Designing a minibinder against TsaE

The target is tRNA threonylcarbamoyladenosine biosynthesis protein TsaE from Trueperaceae.

Target sequence: MICSIKLESLEATNLLASTILRKCSFGSLLLLTGPMGIGKTTLVQYIAAQLHSKARVTSPTYTLIHEYPTSSGVLTHIDAFQLPGSESLIRFGLDDYLERSRLVVVEWGEDLRKPYPEAMHIDLVSHDGIRVAQIFIPRTHQRKVAE

Starting binder: MKKRPPTYKIKLYKLEYNGEVYYFLLLHEYTDEGRKVFLFMFKELKDAEKALKAVKKFNKKNGYPFTVEYVY

Here is the predicted structure of the unmutated complex.
């Protein structure tokens, strides 16, 4: 864990989305974890808005993967909740999505940390009713941030 | 632009995870509005095959182009 940000306002959530997009270049993988209802899909909505997507981002019951066209490339949103483990996405062609997407966001993607050590990981938690984003930046990005 | 019917790539997977076998039917849907993948999970192959037949029948009736791939 590198840093924590309190998500006490819409402005704080929007700043987090901006930070994600600055640190995640084309083809990056973002892993979102945290309990159901904590706001993972809401964060994806802010990311989509900053990429100027007109598409409505929802938390679909049957949709595993949704590709949203944006002005900066495709935003690929994956919800791995129904999978027995998010590493199943490797069998389903995750690398192909990474090759063609501006950003791939995987909700419930904790099993992807080992095979994708370069992935940015954000864990959303609640402390005394306040949402907090715990941001885990890969070792390579950690050097860039320190500089 | 011409209206395009949706097209589908339908994939049936068999996947073992932690000693349990799962059958996944993945419907890759391609439309003018974007691309989606719908997931249906089954514990038994017969149920996955019934679902596959229903999807094929629906797509044939509506004239939606599709392909089927067995990835097991």
């Amino acid at each position: 864990m590198i840093c924590s940000i309190k998500l006490e306002s819409l402005e704080a959530t929007n700043l987090l989305a901006s930070t994600i997009l600055r640190k995640c270049s084309f083809g990056s993988l973002l892993l979102l974890t945290g309990p159901m209802g904590i706001g993972k899909t809401t964060l994806v909505q802010y990311i989509a808005a900053q990429l100027h997507s007109k598409a409505r981002v929802t938390s679909p019951t049957y949709t595993l993967i949704h590709e949203y066209p944006t002005s900066s490339g495709v935003l690929t949103h994956i919800d791995a909740f129904q999978l027995p483990g998010s590493e199943s996405l490797i069998r389903f062609g995750l690398d192909d999505y990474l090759e063609r997407s501006r950003l791939v966001v995987v909700e419930w993607g904790e099993d992807l940390r080992k095979p994708y050590p370069e992935a940015m990981h954000i864990d959303l938690v609640s402390h005394d009713g306040i949402r907090v984003a715990q941001i885990f930046i890969p070792r390579t990005h950690q050097r860039k941030v320190a500089e | 632009m011409k209206k395009r019917p949706p097209t589908y790539k339908i994939k049936l997977y068999k996947l073992e995870y932690n000693g349990e076998v799962y059958y996944f039917l993945l419907l890759h849907e391609y439309t003018d509005e974007g691309r989606k993948v719908f997931l249906f999970m089954f514990k038994e192959l017969k149920d996955a095959e019934k679902a596959l037949k229903a999807v094929k029948k629906f797509n044939k009736k509506n004239g939606y182009p599709f392909t089927v791939e067995y990835v097991y």

Every structure and outcome here is a computer prediction, and none has been measured in a laboratory.

Round 1. What does F24L+K36G+V37L do to the starting design? Prediction: a large loss, and the changes are dropped. Originally, binder Phe24 rests against target Leu83, Pro84 and Phe92, Lys36 against target His66, and Val37 hydrogen-bonds backbone to backbone with target Leu64 and Ile65. The variant has no reliable placement, so its contacts cannot be read. Flexible glycine and the loss of a strand-favoring valine may loosen the pairing, but no single change can be blamed.

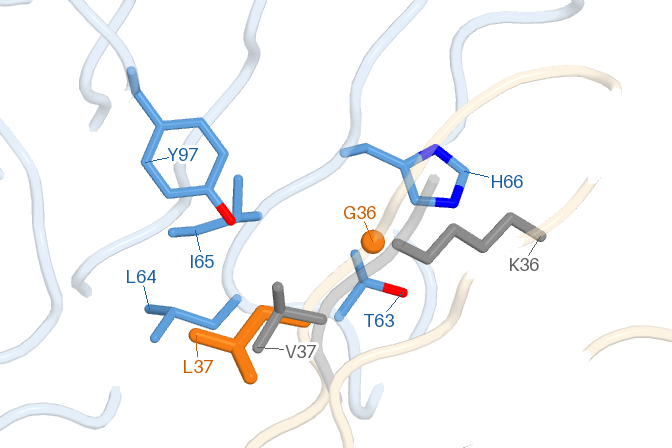
V37L and K36G near target Leu64, Ile65 and His66, with old side chains gray, new ones orange and target residues blue. Only one of the repeated predictions is pictured each time, with dashes for its possible hydrogen bonds; the text follows the consensus of the predictions, so the two can differ.

Round 2. How does M41K fare, in the binder's third strand? Prediction: it binds better and becomes the best design so far. Methionine only grazes target Gln82 and Pro84, whereas lysine hydrogen-bonds to the backbone of Gln82. Its long side chain ends in a hydrogen-bond donor, which plausibly suits an exposed carbonyl in this target loop.

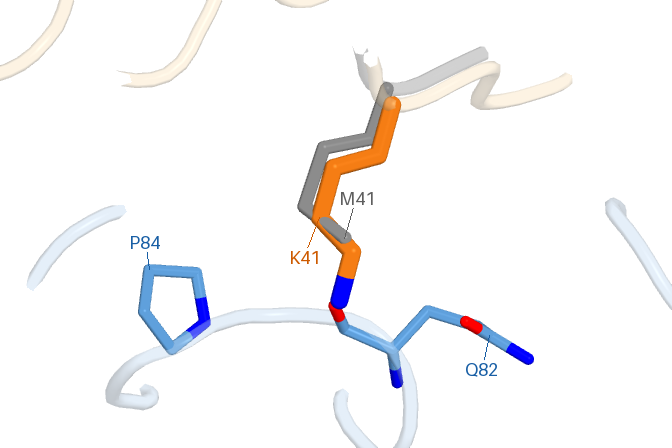
M41K beside target Gln82 and Pro84.

Round 3. What follows from F24D+L39Q+K41Q? Prediction: binding is much worse, and the changes are discarded. Binder Asp24 still meets target Phe92 but loses Pro84. Gln39 keeps the backbone bond to target Tyr62 but loses contact with Gln82, and Gln41 lacks lysine's hydrogen bond. Binder Phe38 also slips off target Tyr62. Placing polar groups against a greasy surface is probably costly, though the lost bond may matter too.

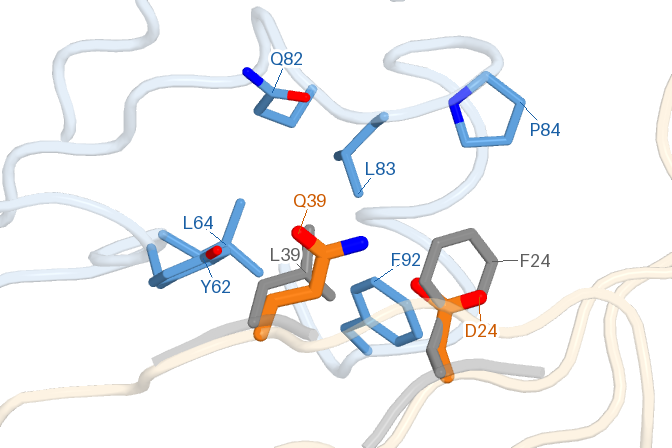
L39Q and F24D with target Tyr62, Leu64, Leu83, Pro84 and Phe92.

Round 4. Where does K14Y+K36Y+F38N leave the design? Prediction: with a loss, so none is kept. Binder position 14 goes from brushing target Arg91 to making a backbone hydrogen bond with it, and Tyr36 adds a hydrogen bond to its contact with target His66. Asn38 bonds to target Thr63 but gives up phenylalanine's packing against Tyr62 and Thr63. The new polar bonds may not repay the missing aromatic surface.

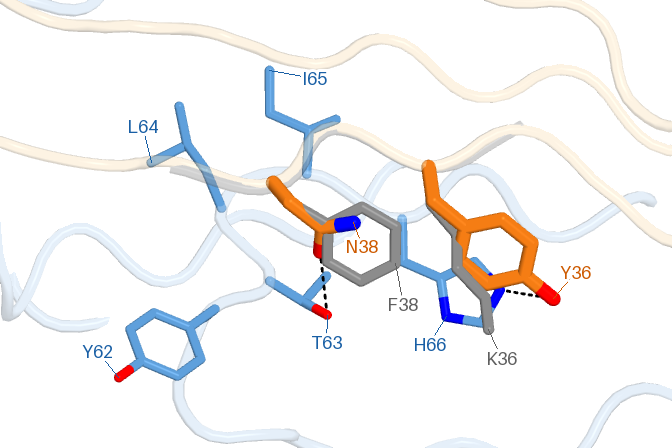
F38N and K36Y near target Tyr62, Thr63 and His66.

Round 5. What about L15I+F24L, in the binder's first and second strands? Prediction: a gain, and both are carried forward. Ile15 keeps leucine's contact with target Arg91 but leaves Phe92. Leu24 covers target Pro84 and Phe92 as phenylalanine does, and binder Lys41 now also leans on Pro84. The hydrophobic side chains may simply fit together better. Evidently F24L can be tolerated, which turns suspicion for round 1 toward its companions.

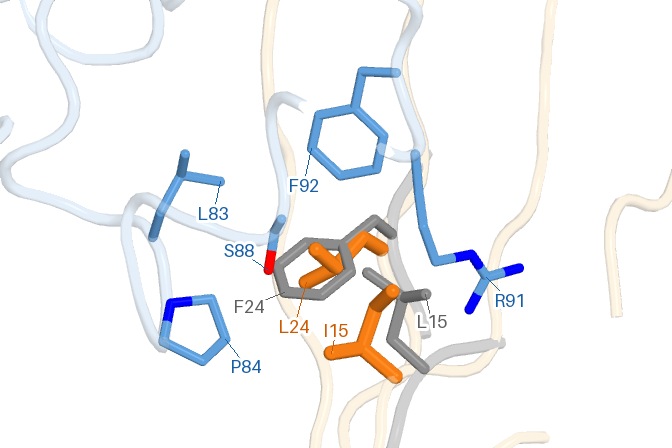
F24L and L15I facing target Pro84, Arg91 and Phe92.

Round 6. How does the binder respond to Y13F+L24Q+G34A? Prediction: a large loss, and the best design so far stands. Beforehand, binder Tyr13 and Leu24 both touch target Phe92, Leu24 also covers Pro84, and Gly34 skims target Glu67. Afterward, the binder cannot be positioned with confidence. A polar residue at position 24 is again a suspect, although alanine could also strain a loop that uses glycine's flexibility.

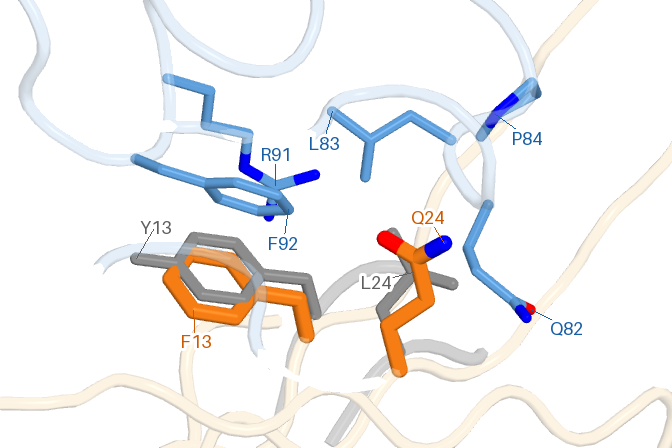
L24Q and Y13F near target Pro84, Arg91 and Phe92.

Round 7. What happens when Y17F removes a hydroxyl from the binder's first strand? Prediction: no real difference, so tyrosine stays. Either ring lies against target Pro84 and Gly85, suggesting that the hydroxyl contributes little there.

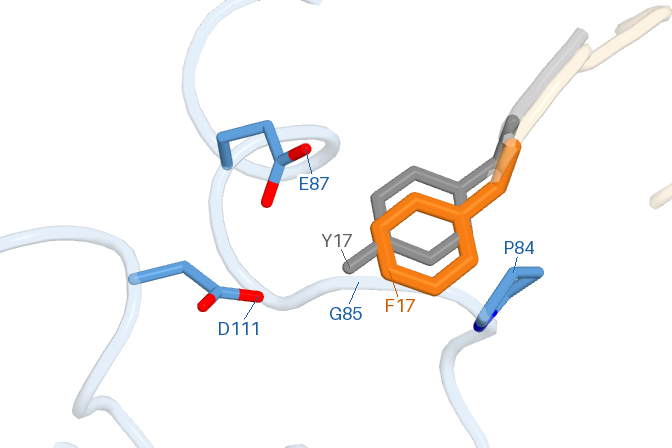
Y17F beside target Pro84 and Gly85.

Round 8. And what of Y17H+K43R? Prediction: binding is about the same, and the pair is set aside. Binder His17 keeps the contact with target Pro84, loses Gly85, and hydrogen-bonds to the Pro84 backbone and to Glu87. Loop position 43 has no lasting target contact with either residue. Polar groups give up bonds to water on binding, which may offset the new ones.

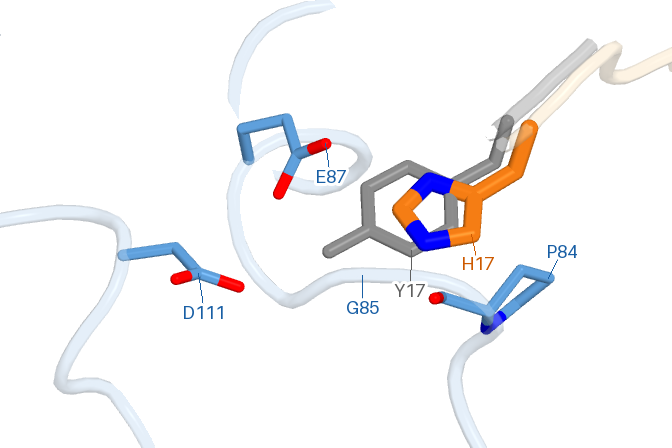
Y17H with target Pro84, Gly85 and Glu87.

Round 9. What comes of I15A+L39P? Prediction: the design binds far worse, and both are rejected. Binder Ile15 normally lies along target Arg91, while Leu39 bonds to the backbone of target Tyr62 and nestles against Leu64, Gln82 and Leu83. The variant yields no trustworthy arrangement. Proline lacks a backbone NH and fits strands poorly, so it probably disrupts the pairing, while alanine offers less surface for packing.

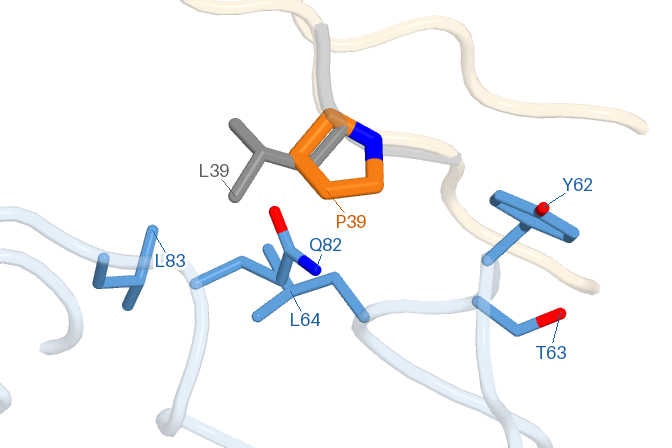
L39P near target Tyr62, Leu64, Gln82 and Leu83.

Round 10. How does K14R+Y17H+G34S compare? Prediction: it binds better, giving a new best design so far. Binder His17 stays against target Pro84, trading tyrosine's Gly85 contact for a hydrogen bond to the Pro84 backbone. Arg14 only brushes target Arg91, without the backbone bond Lys14 makes by this stage, and position 34 shifts its faint touch from target Glu67 to His66. Since Y17H brings no predicted gain in round 8, the credit belongs to the combination.

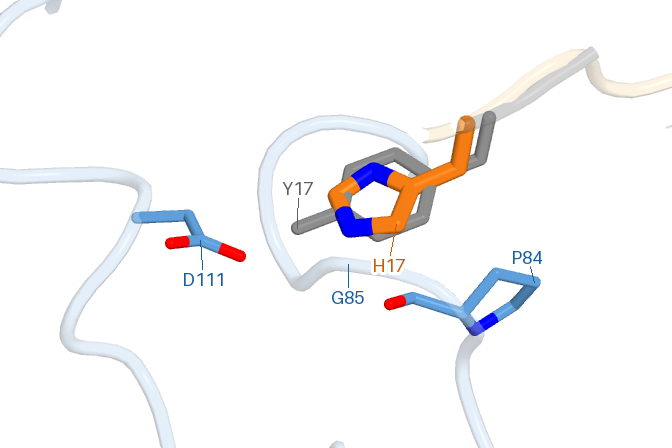
Y17H next to target Pro84 and Gly85.

Round 11. What is the effect of V21T+K36R+E49L? Prediction: essentially none, and the changes are left behind. Binder Arg36 lies against target His66 just as lysine does. Position 21, in the second strand, and position 49, in the helix, stay clear of the target. Binder Tyr13 picks up a contact with target Arg91, without evident benefit.

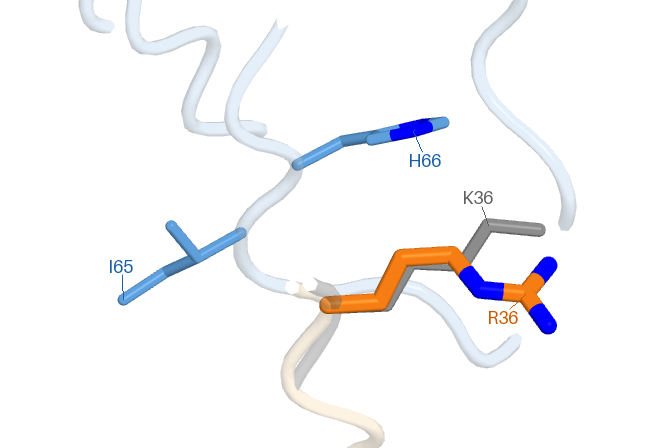
K36R beside target Ile65 and His66.

Round 12. What does F42H+P65A bring? Prediction: neither gain nor loss, so it is not adopted. Binder position 42, in the third strand, and position 65, in a loop, make no steady target contact before or after. Binder Tyr13 again reaches target Arg91 to little effect.

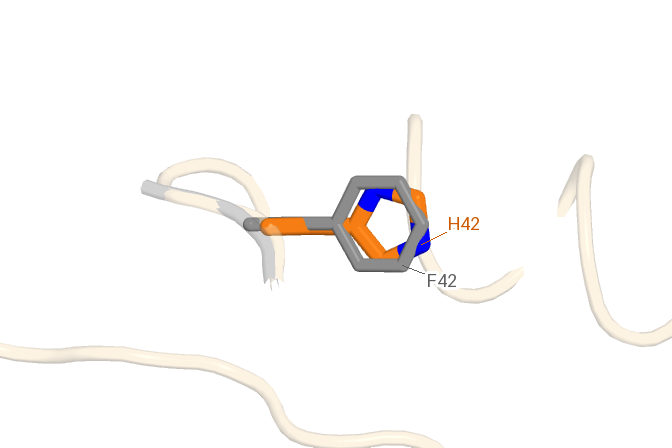
F42H, with no target residue close enough to be drawn.

Round 13. How does Y13F+R35Y+K36H turn out? Prediction: a loss, and the changes are dropped. Binder Phe13 adds target Arg91 to its Phe92 contact. Tyr35 keeps the backbone bond to target Glu67, removes a positive charge near Arg100, and both touches and hydrogen-bonds to Tyr97. His36 adds a bond to target His66. However, binder Phe38 loses target Tyr62, and Leu39 loses target Leu64. Gains at one end of the strand may come at the expense of packing farther along.

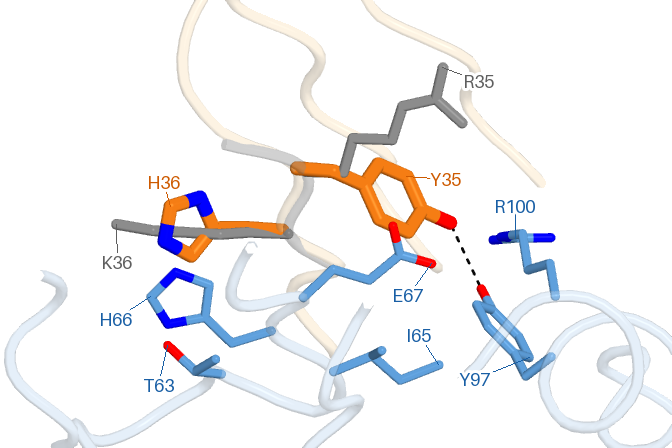
R35Y and K36H near target His66, Glu67, Tyr97 and Arg100.

Round 14. What do we get from D32E+K60R? Prediction: binding holds level, and neither is kept. Both changes preserve charge, one in a binder loop and one in its helix, and neither position engages the target. The contact between binder Tyr13 and target Arg91 reappears.

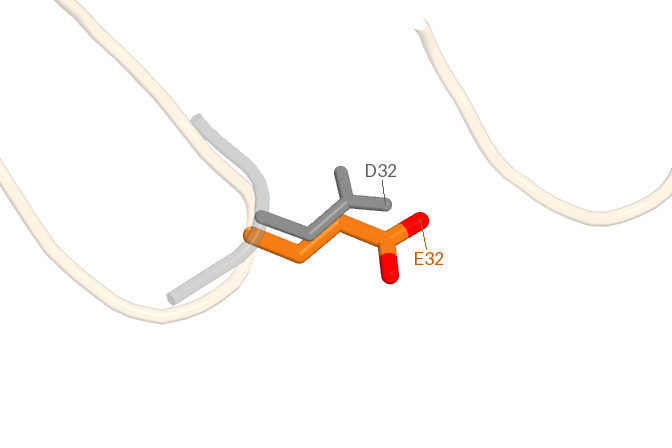
D32E, with no target residue near enough to show.

Round 15. What does L27I do in the binder's second strand? Prediction: no appreciable change, so leucine remains. Neither residue settles against the target, and the two are alike in size and hydrophobicity.

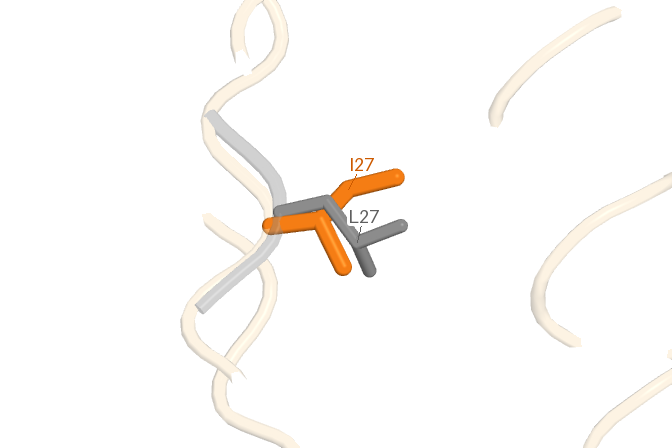
L27I, with no target residue within drawing distance.

Round 16. What results from M1G+K36R+V71F? Prediction: a gain, and all three enter the best design so far. Binder position 1 stays away from the target, and Arg36 preserves the contact with target His66. Near the binder's C-terminus, Phe71 makes a backbone hydrogen bond to target Arg91, where valine has no steady contact. The larger side chain may help position that backbone. K36R belongs to a neutral set in round 11, making V71F a plausible contributor, though it is never tried alone.

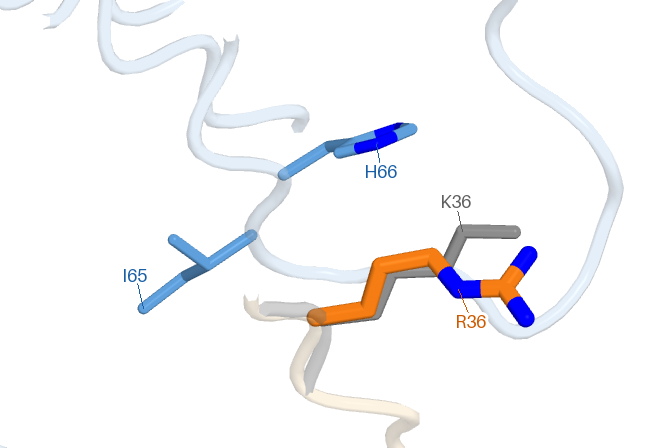
K36R alongside target Ile65 and His66.

Round 17. How about E33D+K43R+P65A, all in binder loops? Prediction: much the same binding, and the set is passed over. Asp33 grazes target Pro69 as glutamate does, and positions 43 and 65 remain out of steady contact, so the interface is hardly altered.

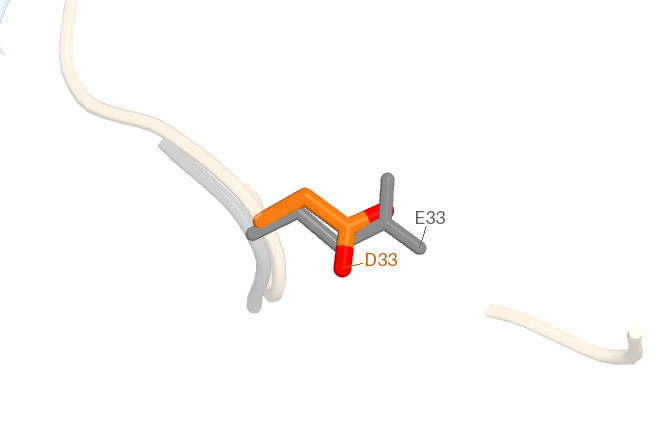
E33D, with no target residue close enough to appear.

Round 18. What does N18K+E33D+Y70F yield? Prediction: a tie, so the best design so far is retained. Binder position 33 again only skims target Pro69. Position 18, in a loop, and position 70, in the fourth strand, hold no lasting contact with either residue.

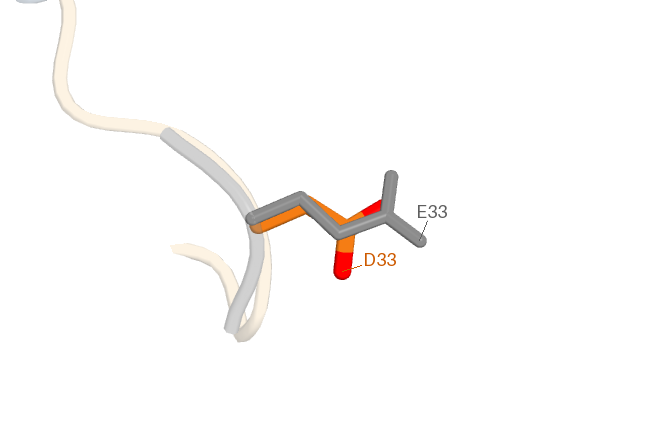
E33D, shown without target residues because none lies close enough.

Round 19. What happens with Y22M+L39V+K41H? Prediction: it binds worse and is discarded. Binder Met22 meets target Pro84 as tyrosine does. The shorter Val39 keeps the Tyr62 backbone bond and Leu64 contact but no longer reaches target Gln82 or Leu83. His41 loses lysine's bond to Gln82 and its contact with Pro84, and binder Leu24 also leaves Pro84. Together, these changes appear to loosen the grip on this target loop.

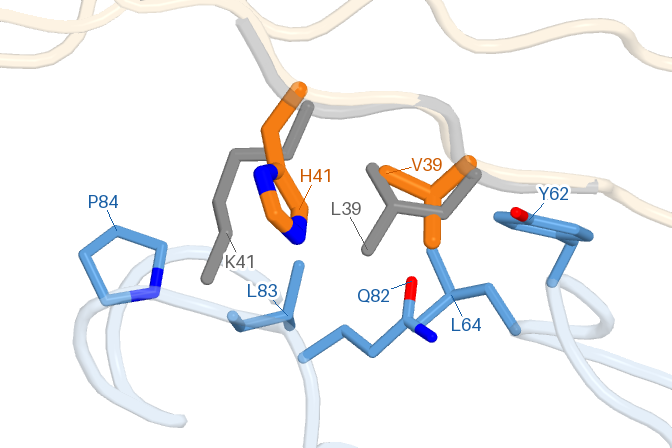
L39V and K41H near target Leu64, Gln82, Leu83 and Pro84.

The best design overall comes from round 16 and combines M1G+K14R+L15I+Y17H+F24L+G34S+K36R+M41K+V71F. It is predicted to bind far better than the starting design, with a confidently modelled interface.

Final binder: GKKRPPTYKIKLYRIEHNGEVYYLLLLHEYTDESRRVFLFKFKELKDAEKALKAVKKFNKKNGYPFTVEYFY

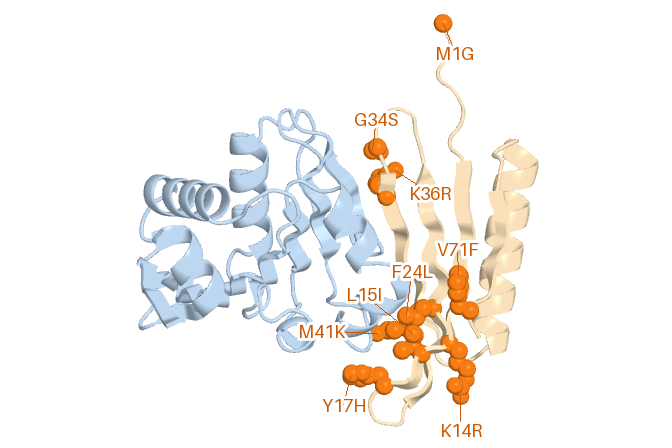
The final complex, with the target pale blue, the binder pale orange and side chains that differ from the start as orange spheres.

What does this target want from a binder? The predictions favor a strand that pairs with target residues 62 to 67 through the backbones of binder Arg35, Val37 and Leu39. Along it, they favor lysine or arginine at 36 against target His66, aromatic rings at 38 and 40 against Tyr62, and leucine at 39, long enough to reach Gln82 and Leu83.

Beside that strand, they favor hydrophobic or aromatic side chains at binder positions 13, 15, 22, 24 and 26, covering target Pro84, Phe92 and the stem of Arg91. Polar contacts belong around the rim. Binder Lys41, the only change to give a predicted gain by itself, bonds to the target's Gln82 backbone, His17 bonds to Pro84 and Glu87, and the backbones of Arg14 and Phe71 bond to Arg91.

The predictions argue against polar residues at binder position 24, glycine or proline within the pairing strand, shorter side chains at 39 or 41, and hydrogen bonds gained at the cost of packing, although each warning rests on changes made in combination. Conservative changes away from the interface generally leave predicted binding where it is.